User: The target is the GRAM domain of sterol 3-beta-glucosyltransferase from Aspergillus oryzae.

Target sequence: RFRAHFALPSTERLQATYYAYLHRVLPLYGKIYISQKKLCFRSLIPGTRTKLILPLKDIENVEKEKGFRFGYQGLVIIIRGHEELFFEFNTADARDDCAVTVHQ

Starting antibody Fv, numbered sequentially along each chain: VH: EVQLVQSGAEVKKPGSSVKVSCKASGGTFRNSAISWVRQAPGQGLEWMGVIAPKYDEADYAQKFQGRVTITADESTSTAYMELSSLRSEDTAVYYCARSDRPYGIDELLYWGQGTLVTVSS VL: NFMLTQPHSVSESPGKTVTISCTRSSGGIDTNYVQWYQQRPGSAPTTVIYRDNKRPSGVPDRFSGSIDSSSNSASLTISGLKTEDEADYYCQSVEMPPFSLVFGGGTKLTVL

Predicted complex (target, then binder):
């Protein structure tokens, strides 16, 4: 469950989830969870334990970009301090919905 | 200002290995992707592989898989490319090229001066 | 796997405009970003266009990039040609999976 995966308090309410690839050099398949205050990601690849927790207040902007895979769409999350995350989605609808949800 | 300074030219015999360095200055080395591209005399550009220092994660072109190793040292802001089992057709200028983002493996924004590697018997 | 095909050479007079094409053999040209590199004789490449149509700092605005989905090609346009623009020009895109950078064969631009 969302709160257990990220050790979050019971007051942290889940708003949306998205399947996506987190890009490093190689893409890492996983699940994005957006709550009222956090953007969280955990990998779904067996044997991997990558998790991240990002306060939404630390996000400066989101930008749409082309994905690397045919038909896939990219979303850049721009974080204070010049950090960036790149997520790739298999549909433009999921990417766009995620971008709107992060803004809210 | 981002600068990439590569090690000097090398002359190698067939069957040996070469290790070329690429020292970065300016920008944030950790938050970049560094590719290696070679160019044989009179020929075009050929991609060899890429590393993202932040993740210590590299990927290689299929043609070079098993012969090339790309590494990075954050403490010296230096990337390395080692090519083994050298053949005469490996004679080329080897370039490092850098993006401003660790996932920006599709774009080469800044280029090193090149390192000539000559493989002759 | 796809190829990027460029004309072998183009020439044009100073002050004029030249367009260098880059045609993708399979899949859509608009699927992935296209970059353009300039390489003067004896020198390392430099980037003149990235992400289809963006210029790095220091690249004059007479260099522009564009995408034409109907011809499945990208173009580099150089207006107000100067003699220092004489160089080889390479387009580049990506393929995945697996990840690979794909370069065009290069175009020699002569400014006469």
């Amino acid at each position: 469950r969302f709160r257990a995966h990220f050790a979050l308090p019971s007051t942290e309410r889940l708003q949306a989830t998205y399947y996506a690839y987190l890009h490093r050099v190689l893409p890492l398949y996983g699940k994005i969870y957006i709550s009222q205050k956090k953007l969280c990601f955990r990998s779904l690849i067996p044997g991997t334990r990558t998790k991240l927790i990002l306060p939404l207040k630390d996000i400066e902007n989101v930008e749409k970009e082309k994905g690397f895979r045919f038909g896939y769409q990219g979303l850049v999350i721009i974080i204070r301090g010049h950090e960036e995350l790149f997520f790739e989605f298999n549909t433009a609808d999921a990417r766009d919905d995620c971008a709107v949800t992060v803004h809210q | 200002e981002v600068q990439l300074v590569q090690s000097g030219a090398e002359v190698k015999k067939p069957g040996s290995s070469v290790k070329v360095s690429c020292k970065a200055s300016g920008g944030t080395f950790r938050n970049s992707a560094i590719s290696w591209v070679r160019q044989a005399p009179g020929q075009g550009l050929e991609w060899m592989g890429v590393i993202a220092p932040k993740y210590d994660e590299a990927d290689y072109a299929q043609k070079f898989q098993g012969r090339v190793t790309i590494t990075a040292d954050e403490s010296t802001s230096t990337a390395y490319m080692e090519l083994s089992s050298l053949r005469s057709e490996d004679t080329a200028v080897y370039y490092c090229a850098r993006s401003d983002r660790p996932y920006g493996i599709d774009e080469l924004l800044y280029w090193g001066q090149g390192t000539l590697v000559t493989v002759s018997s | 796997n796809f190829m990027l095909t460029q004309p072998h050479s183009v020439s044009e007079s100073p002050g004029k405009t030249v367009t260098i094409s880059c045609t993708r053999s399979s899949g859509g040209i608009d699927t992935n970003y296209v970059q353009w590199y300039q390489q003067r004789p004896g020198s390392a490449p430099t980037t003149v266009i990235y992400r289809d149509n963006k210029r790095p700092s220091g690249v004059p605005d007479r260099f522009s990039g564009s995408i034409d989905s109907s011809s499945n090609s990208a173009s580099l346009t150089i207006s107000g040609l100067k003699t220092e623009d004489e160089a080889d020009y390479y387009c580049q895109s990506v393929e995945m999976p697996p990840f690979s950078l794909v370069f065009g064969g290069g175009t020699k631009l002569t400014v006469l």

Every structure and binding outcome discussed here is a computational prediction, not a measurement.

Heavy Ala58, in CDR-H2, only grazes target Val25. If I introduce Ala58Lys, does binding go down?

Expert: No, predicted binding holds steady. The lysine brushes target Val25 and Leu26, and neighboring heavy Glu57 gains contacts with target Arg24 and Leu26. Position 58 seems too peripheral to matter much, and the starting antibody remains the working design.

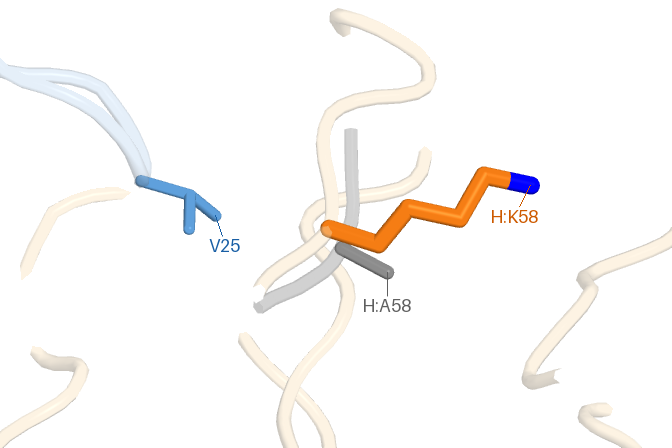
Heavy Ala58Lys beside target Val25, with the old side chain gray, the new one orange and the target blue. The close-ups each come from a single predicted structure, whose polar contacts are dashed; the discussion ignores those that don't recur across predictions.

User: Light Thr31, in CDR-L1, rests against target Phe70. After Thr31Gly, does the antibody attach better?

Expert: Yes, it is predicted to attach better. Glycine gives up target Phe70 and only skims target Lys66 and Gly67, but light Asn32 gains a hydrogen bond to the Gly67 backbone. A more flexible loop may let that asparagine settle into place. Thr31Gly joins the working design.

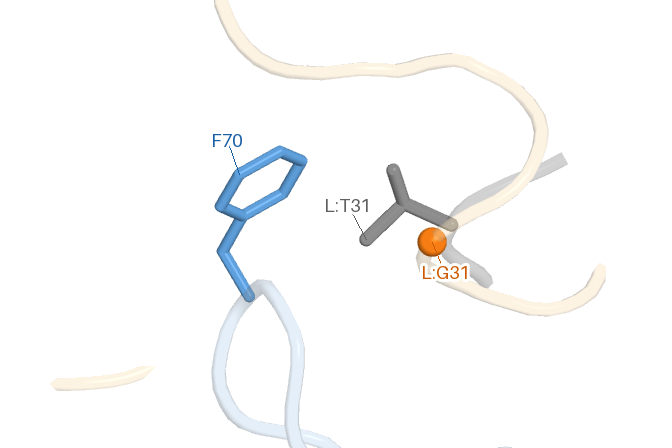
Light Thr31Gly with target Phe70.

User: Light Asn32 now hydrogen-bonds to the backbone of target Gly67 and Phe68. Does Asn32Lys improve complementarity at the interface?

Expert: No, predicted binding worsens sharply. Lysine keeps the bond to target Phe68 and lies against Phe68 and Arg69, but loses the Gly67 bond. A long, charged side chain probably fits this stretch of backbone less well than a compact amide. Asn32 stays.

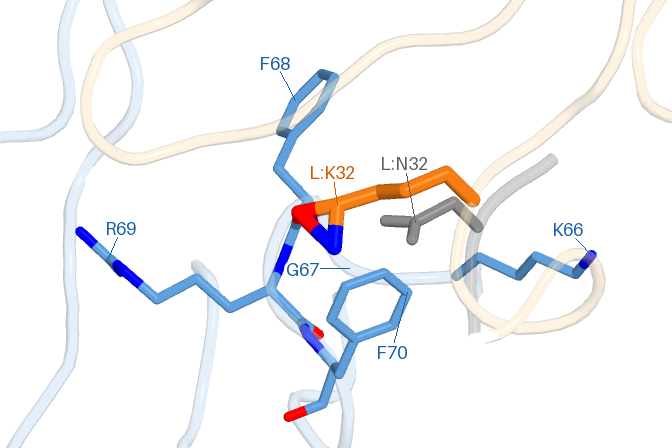
Light Asn32Lys along target Lys66 to Phe70.

User: Heavy Lys54, in CDR-H2, forms a salt bridge with target Glu83, while light Gly31 skims target Lys66 and Gly67. Would heavy Lys54Leu with light Gly31Thr bind any differently from the working design?

Expert: Yes, more weakly in the prediction. Leucine makes no stable target contact. The restored threonine meets target Phe70 again, while light Asn32 loses its bond to target Gly67 and light Pro97 leaves target Arg69. Undoing the earlier gain probably contributes, but the cost of the lost salt bridge cannot be separated out. Neither substitution is kept.

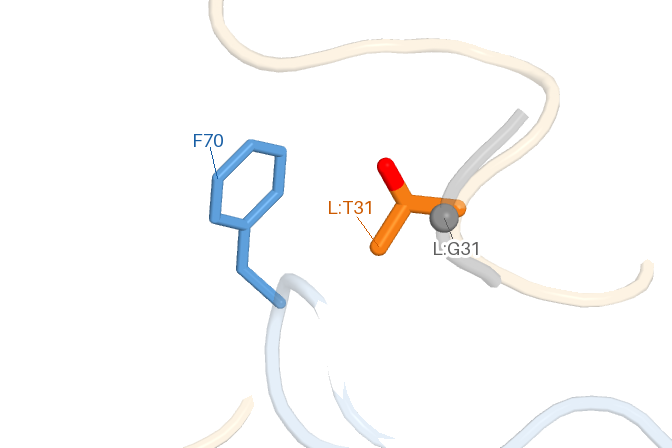
Light Gly31Thr with target Phe70.

User: Back at light Asn32, which holds the backbone of target Gly67 and Phe68, would Asn32Glu be a gain or a loss?

Expert: A large predicted loss. This variant cannot be placed reliably on the target, so its contacts are unknown. Glutamate lacks asparagine's hydrogen-bond donor, and since both charges fare badly here, the position appears to need the short, neutral amide. The working design keeps it.

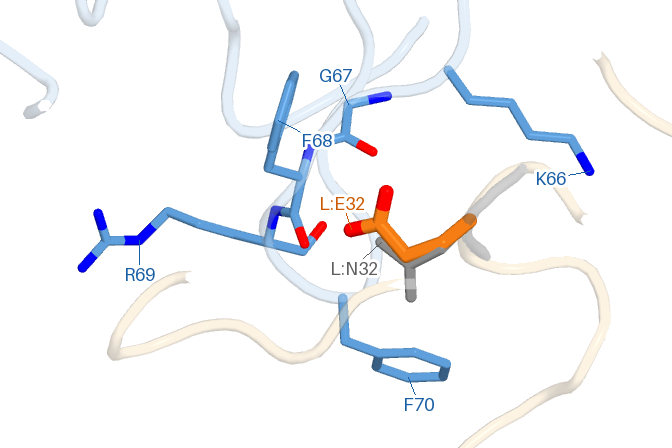
Light Asn32Glu, laid onto the working design's pose, beside target Lys66 to Phe70.

User: Heavy Ile51, in CDR-H2, just reaches target Val25. If I introduce Ile51Leu, does binding go down?

Expert: No, it is expected to hold steady. Leucine makes the same glancing contact, as seems reasonable for so similar a side chain. Heavy Glu57 gains a salt bridge to target Arg24 without evident benefit, and Ile51 stays.

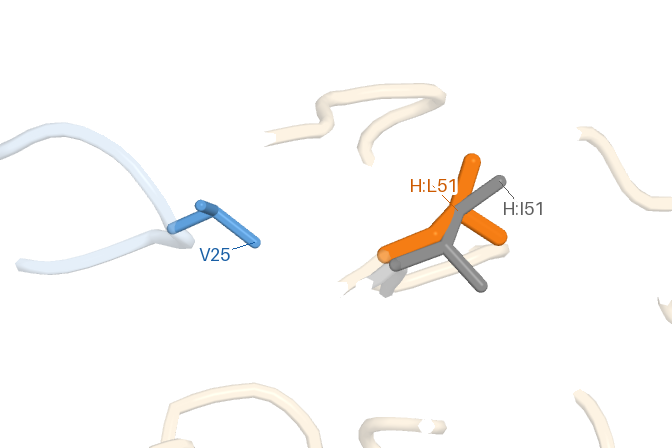
Heavy Ile51Leu with target Val25.

User: Heavy Ile105, in CDR-H3, sits against target Val25 and Phe68. Does the antibody attach better after Ile105Pro?

Expert: No, it is predicted to attach less well. Proline holds neither hydrophobic contact, and its ring may also constrain the loop unfavorably. A new contact between heavy Tyr103 and target His23 does not compensate, so the variant is dropped.

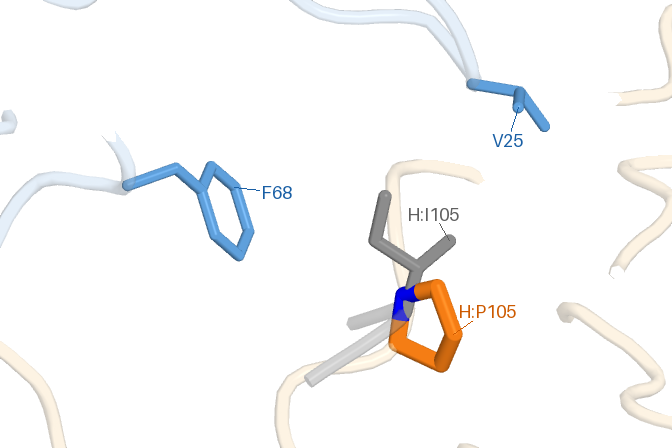
Heavy Ile105Pro with target Val25 and Phe68.

User: Next door, heavy Gly104 has no consistent contact with the target. Does Gly104Arg improve complementarity?

Expert: Yes, predicted binding improves. Arginine forms a salt bridge with target Glu65 and a hydrogen bond to the target Lys66 backbone, while heavy Arg101 gains a salt bridge to target Glu84. The long, positive side chain likely reaches polar partners that glycine could not. Gly104Arg is carried forward.

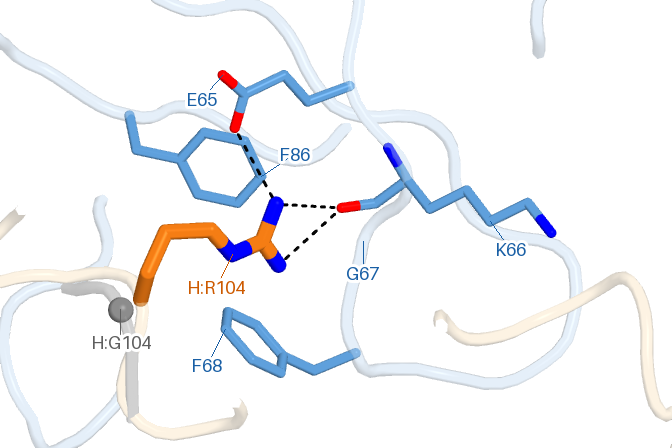
Heavy Gly104Arg with target Glu65, Lys66, Gly67, Phe68 and Phe86.

User: Heavy Leu109, late in CDR-H3, also lacks a lasting target contact. Would Leu109Ala make the antibody bind any differently?

Expert: No, essentially no differently in the model. Alanine does not engage the target either, which probably explains the tolerance, although heavy Arg104 now leans on target Phe68. Leu109 is retained.

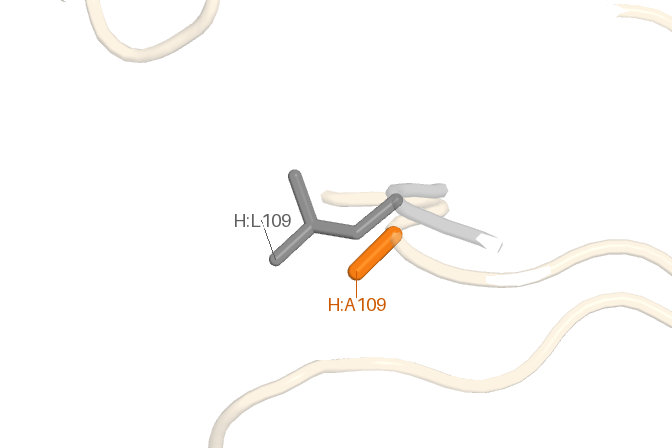
Heavy Leu109Ala, with no target residue near enough to draw.

User: Heavy Arg101, in CDR-H3, forms salt bridges with target Glu65 and Glu84. Would Arg101Met be a gain or a loss?

Expert: Neither, by prediction. Methionine lies against target Glu84 without the salt bridges. Hydrogen bonds elsewhere to the backbone of target Val25 and Lys66 disappear, while heavy Tyr103 reaches target His23 and light Tyr33 bonds to target Glu65. These shifts may offset each other, and the charge looks dispensable. The working design is unchanged.

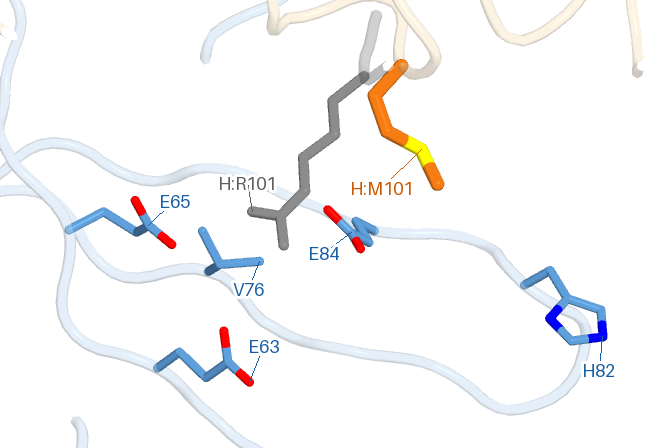
Heavy Arg101Met with target Glu63, Glu65, Val76, His82 and Glu84.

User: Heavy Glu57, in CDR-H2, lies against target Val25 and Leu26 and hydrogen-bonds to their backbone. If I introduce Glu57Tyr, does binding go down?

Expert: Yes, predicted binding drops steeply. Tyrosine only grazes target Val25, heavy Asp59 leaves target Leu26, and contacts around target Glu84 are reshuffled. A carboxylate is well suited to accepting hydrogen bonds from backbone amides, and a bulky ring probably cannot take over that role. Glu57 stays.

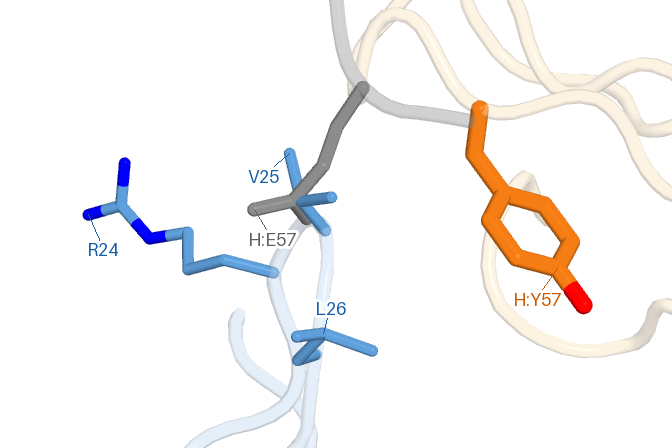
Heavy Glu57Tyr with target Arg24, Val25 and Leu26.

User: Heavy Arg101 still pairs with target Glu65 and Glu84. After Arg101Tyr, does the antibody attach better?

Expert: No, it is modelled to attach about as before. Tyrosine contacts target Glu83 and Glu84 and hydrogen-bonds to the latter, while polar links elsewhere are lost, including the bridge from heavy Lys54 to target Glu83. The position seems to accept various large side chains that reach target Glu84. Arg101 remains.

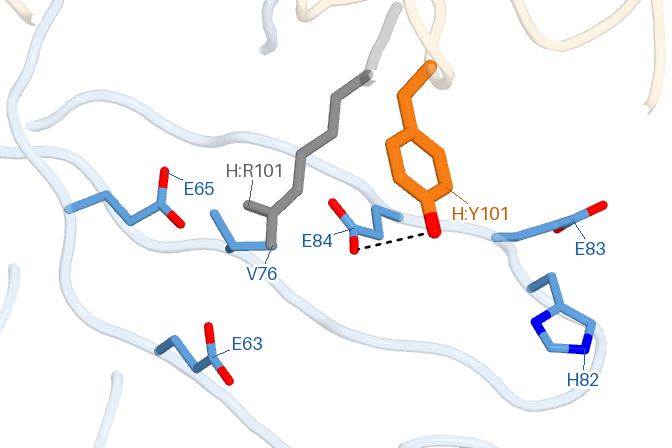
Heavy Arg101Tyr among target residues including Glu65, Glu83 and Glu84.

User: Heavy Tyr103, in CDR-H3, nestles against target Val76, Glu84 and Phe86 and hydrogen-bonds to Glu65 and Glu84. Does Tyr103Lys improve complementarity?

Expert: No, computed binding worsens. Lysine still touches target Glu84 and Phe86, but loses Val76 and the hydrogen bonds, and light Asn32 lets go of target Gly67. Despite the nearby acids, no salt bridge forms. This partly hydrophobic site appears to prefer a ring with a polar tip, and Tyr103 is kept.

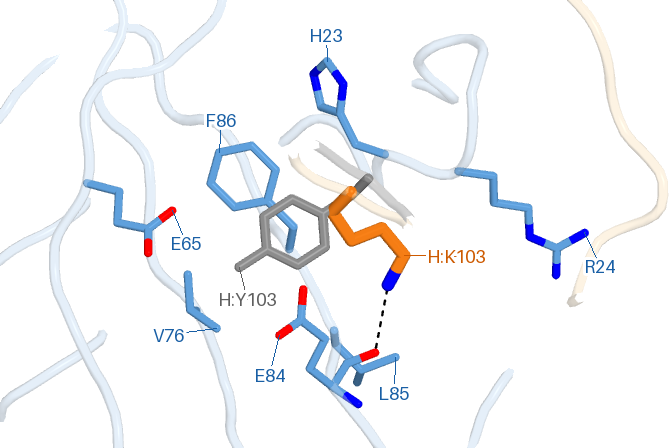
Heavy Tyr103Lys among target residues including Glu65, Val76, Glu84 and Phe86.

User: Heavy Ala52, in CDR-H2, brushes target Val25, and heavy Asp106, in CDR-H3, rests on target Phe68. Would Ala52Gly with Asp106Glu bind any differently?

Expert: Yes, more strongly in the prediction. Both positions keep their partners, and the differences lie elsewhere. Heavy Tyr103 gains contact with target His23 and a backbone-to-backbone hydrogen bond with target Arg24, and heavy Arg104 meets target Phe68. Some packing is lost, including that of heavy Ile105 on target Phe68. The loops may seat better overall, though neither substitution can be credited alone. Both enter the working design.

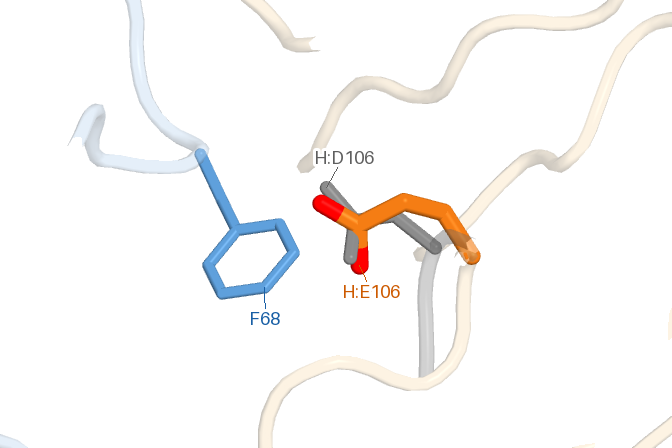
Heavy Asp106Glu with target Phe68.

User: Heavy Glu57 now forms a salt bridge with target Arg24 and bonds to the backbone of target Val25 and Leu26. Heavy Arg104 engages target Glu65, Lys66 and Phe68. Would Glu57Gly with Arg104Lys be a gain or a loss?

Expert: A large loss is predicted. Glycine merely skims target Val25, and lysine, though still positive, finds no stable partner. Heavy Tyr103 also loses its backbone bond to target Arg24. Given the Glu57Tyr result, removing the glutamate is a likely contributor, but the lysine's share is unknown. Neither is adopted.

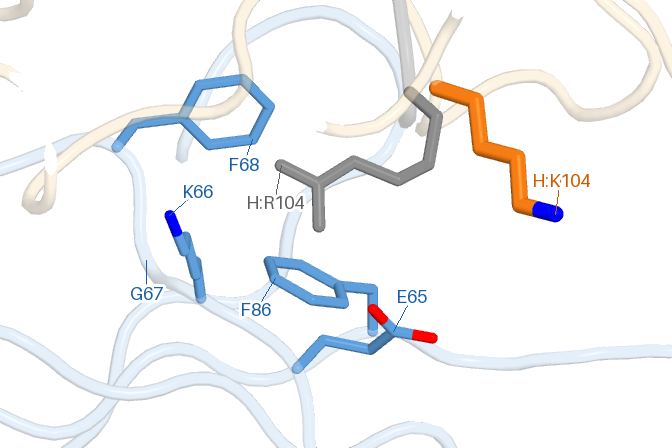
Heavy Arg104Lys with target Glu65, Lys66, Gly67, Phe68 and Phe86.

User: Heavy Tyr103 now touches target His23, Val76, Glu84 and Phe86, with hydrogen bonds to Glu84 and the Arg24 backbone. If I introduce Tyr103Leu, does binding go down?

Expert: Yes, predicted binding falls a long way. Leucine contacts target Glu84, Leu85 and Phe86, but gives up His23, Val76 and the hydrogen bonds. Hydrophobicity alone apparently cannot replace tyrosine's reach, flat ring and hydroxyl. The variant is set aside.

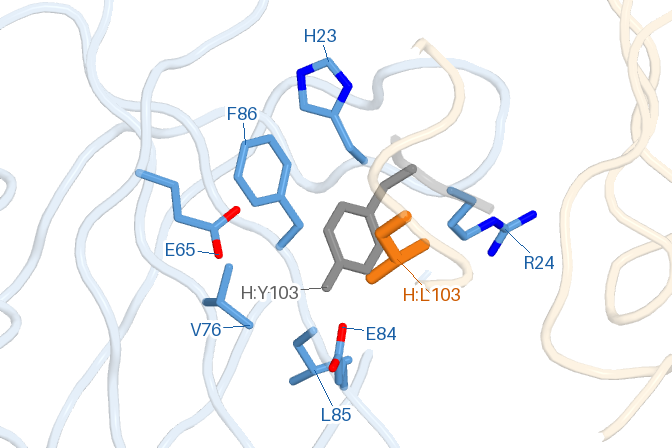
Heavy Tyr103Leu among target residues including His23, Val76, Glu84, Leu85 and Phe86.

User: Heavy Tyr103 keeps those contacts in the working design, and light Arg51, in CDR-L2, forms a salt bridge with target Glu65. After heavy Tyr103Arg and light Arg51Ser, does the antibody attach better?

Expert: No, it is predicted to attach far less well. The new arginine retains only target Phe86, and the serine has no lasting contact. Heavy Arg101 also loses its bridge to target Glu84. This fits a preference for tyrosine at heavy position 103, although losing the light-chain salt bridge may matter too. Both are rejected.

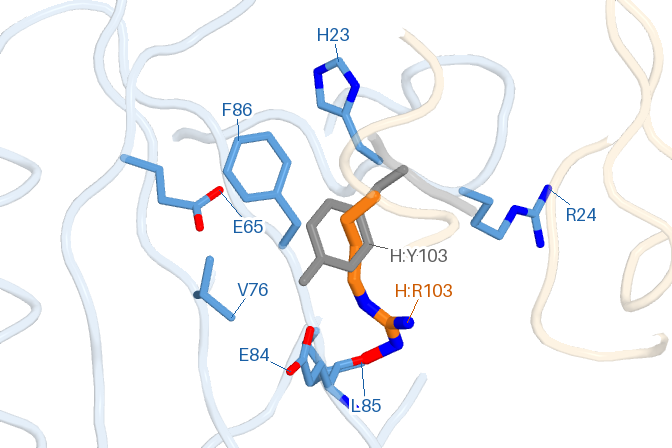
Heavy Tyr103Arg among target residues including His23, Glu65, Val76, Glu84 and Phe86.

User: Light Gly28, in CDR-L1, makes no regular contact with the target. Does Gly28Ser improve complementarity?

Expert: No, predicted binding is essentially unchanged. Serine finds no target partner either, presumably because the position lies outside the contact surface. Gly28 stays.

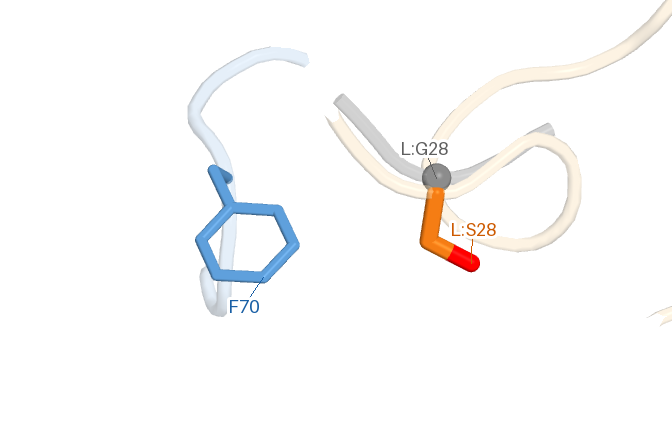
Light Gly28Ser with target Phe70.

User: Which design is best overall?

Expert: The working design carrying light Thr31Gly and heavy Ala52Gly, Gly104Arg and Asp106Glu. It is predicted to bind far better than the starting antibody, and its interface is modelled with confidence.

Final sequence: VH: EVQLVQSGAEVKKPGSSVKVSCKASGGTFRNSAISWVRQAPGQGLEWMGVIGPKYDEADYAQKFQGRVTITADESTSTAYMELSSLRSEDTAVYYCARSDRPYRIEELLYWGQGTLVTVSS VL: NFMLTQPHSVSESPGKTVTISCTRSSGGIDGNYVQWYQQRPGSAPTTVIYRDNKRPSGVPDRFSGSIDSSSNSASLTISGLKTEDEADYYCQSVEMPPFSLVFGGGTKLTVL

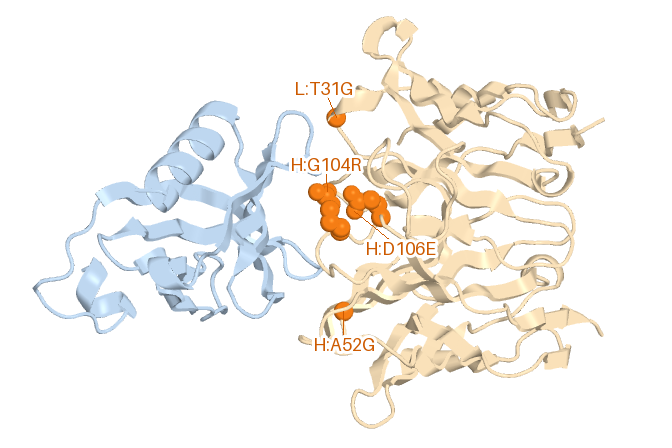
The whole final complex, with the target pale blue, the antibody pale orange and the side chains that differ from the start as orange spheres.

User: What does this target want from a binder?

Expert: The predictions favor side chains that hydrogen-bond to the target's loop backbones: glutamate at heavy 57 for target Val25 and Leu26, with a salt bridge to Arg24, and asparagine at light 32 for target Gly67 and Phe68, apparently helped by glycine at light 31. They also favor tyrosine at heavy 103, spanning target His23, Val76, Glu84 and Phe86, and arginine at heavy 104, reaching target Glu65 and Lys66. Heavy Gly52 and Glu106 are supported only as a pair. Light Val94, Met96 and Phe99 add hydrophobic packing around target Phe68, though no variant tests them.

The predictions disfavor lysine or glutamate at light 32, proline at heavy 105, and replacing heavy Glu57 or Tyr103. Heavy 101 tolerates methionine or tyrosine despite the lost salt bridges, and the peripheral substitutions at heavy 51, 58 and 109 and light 28 make little predicted difference.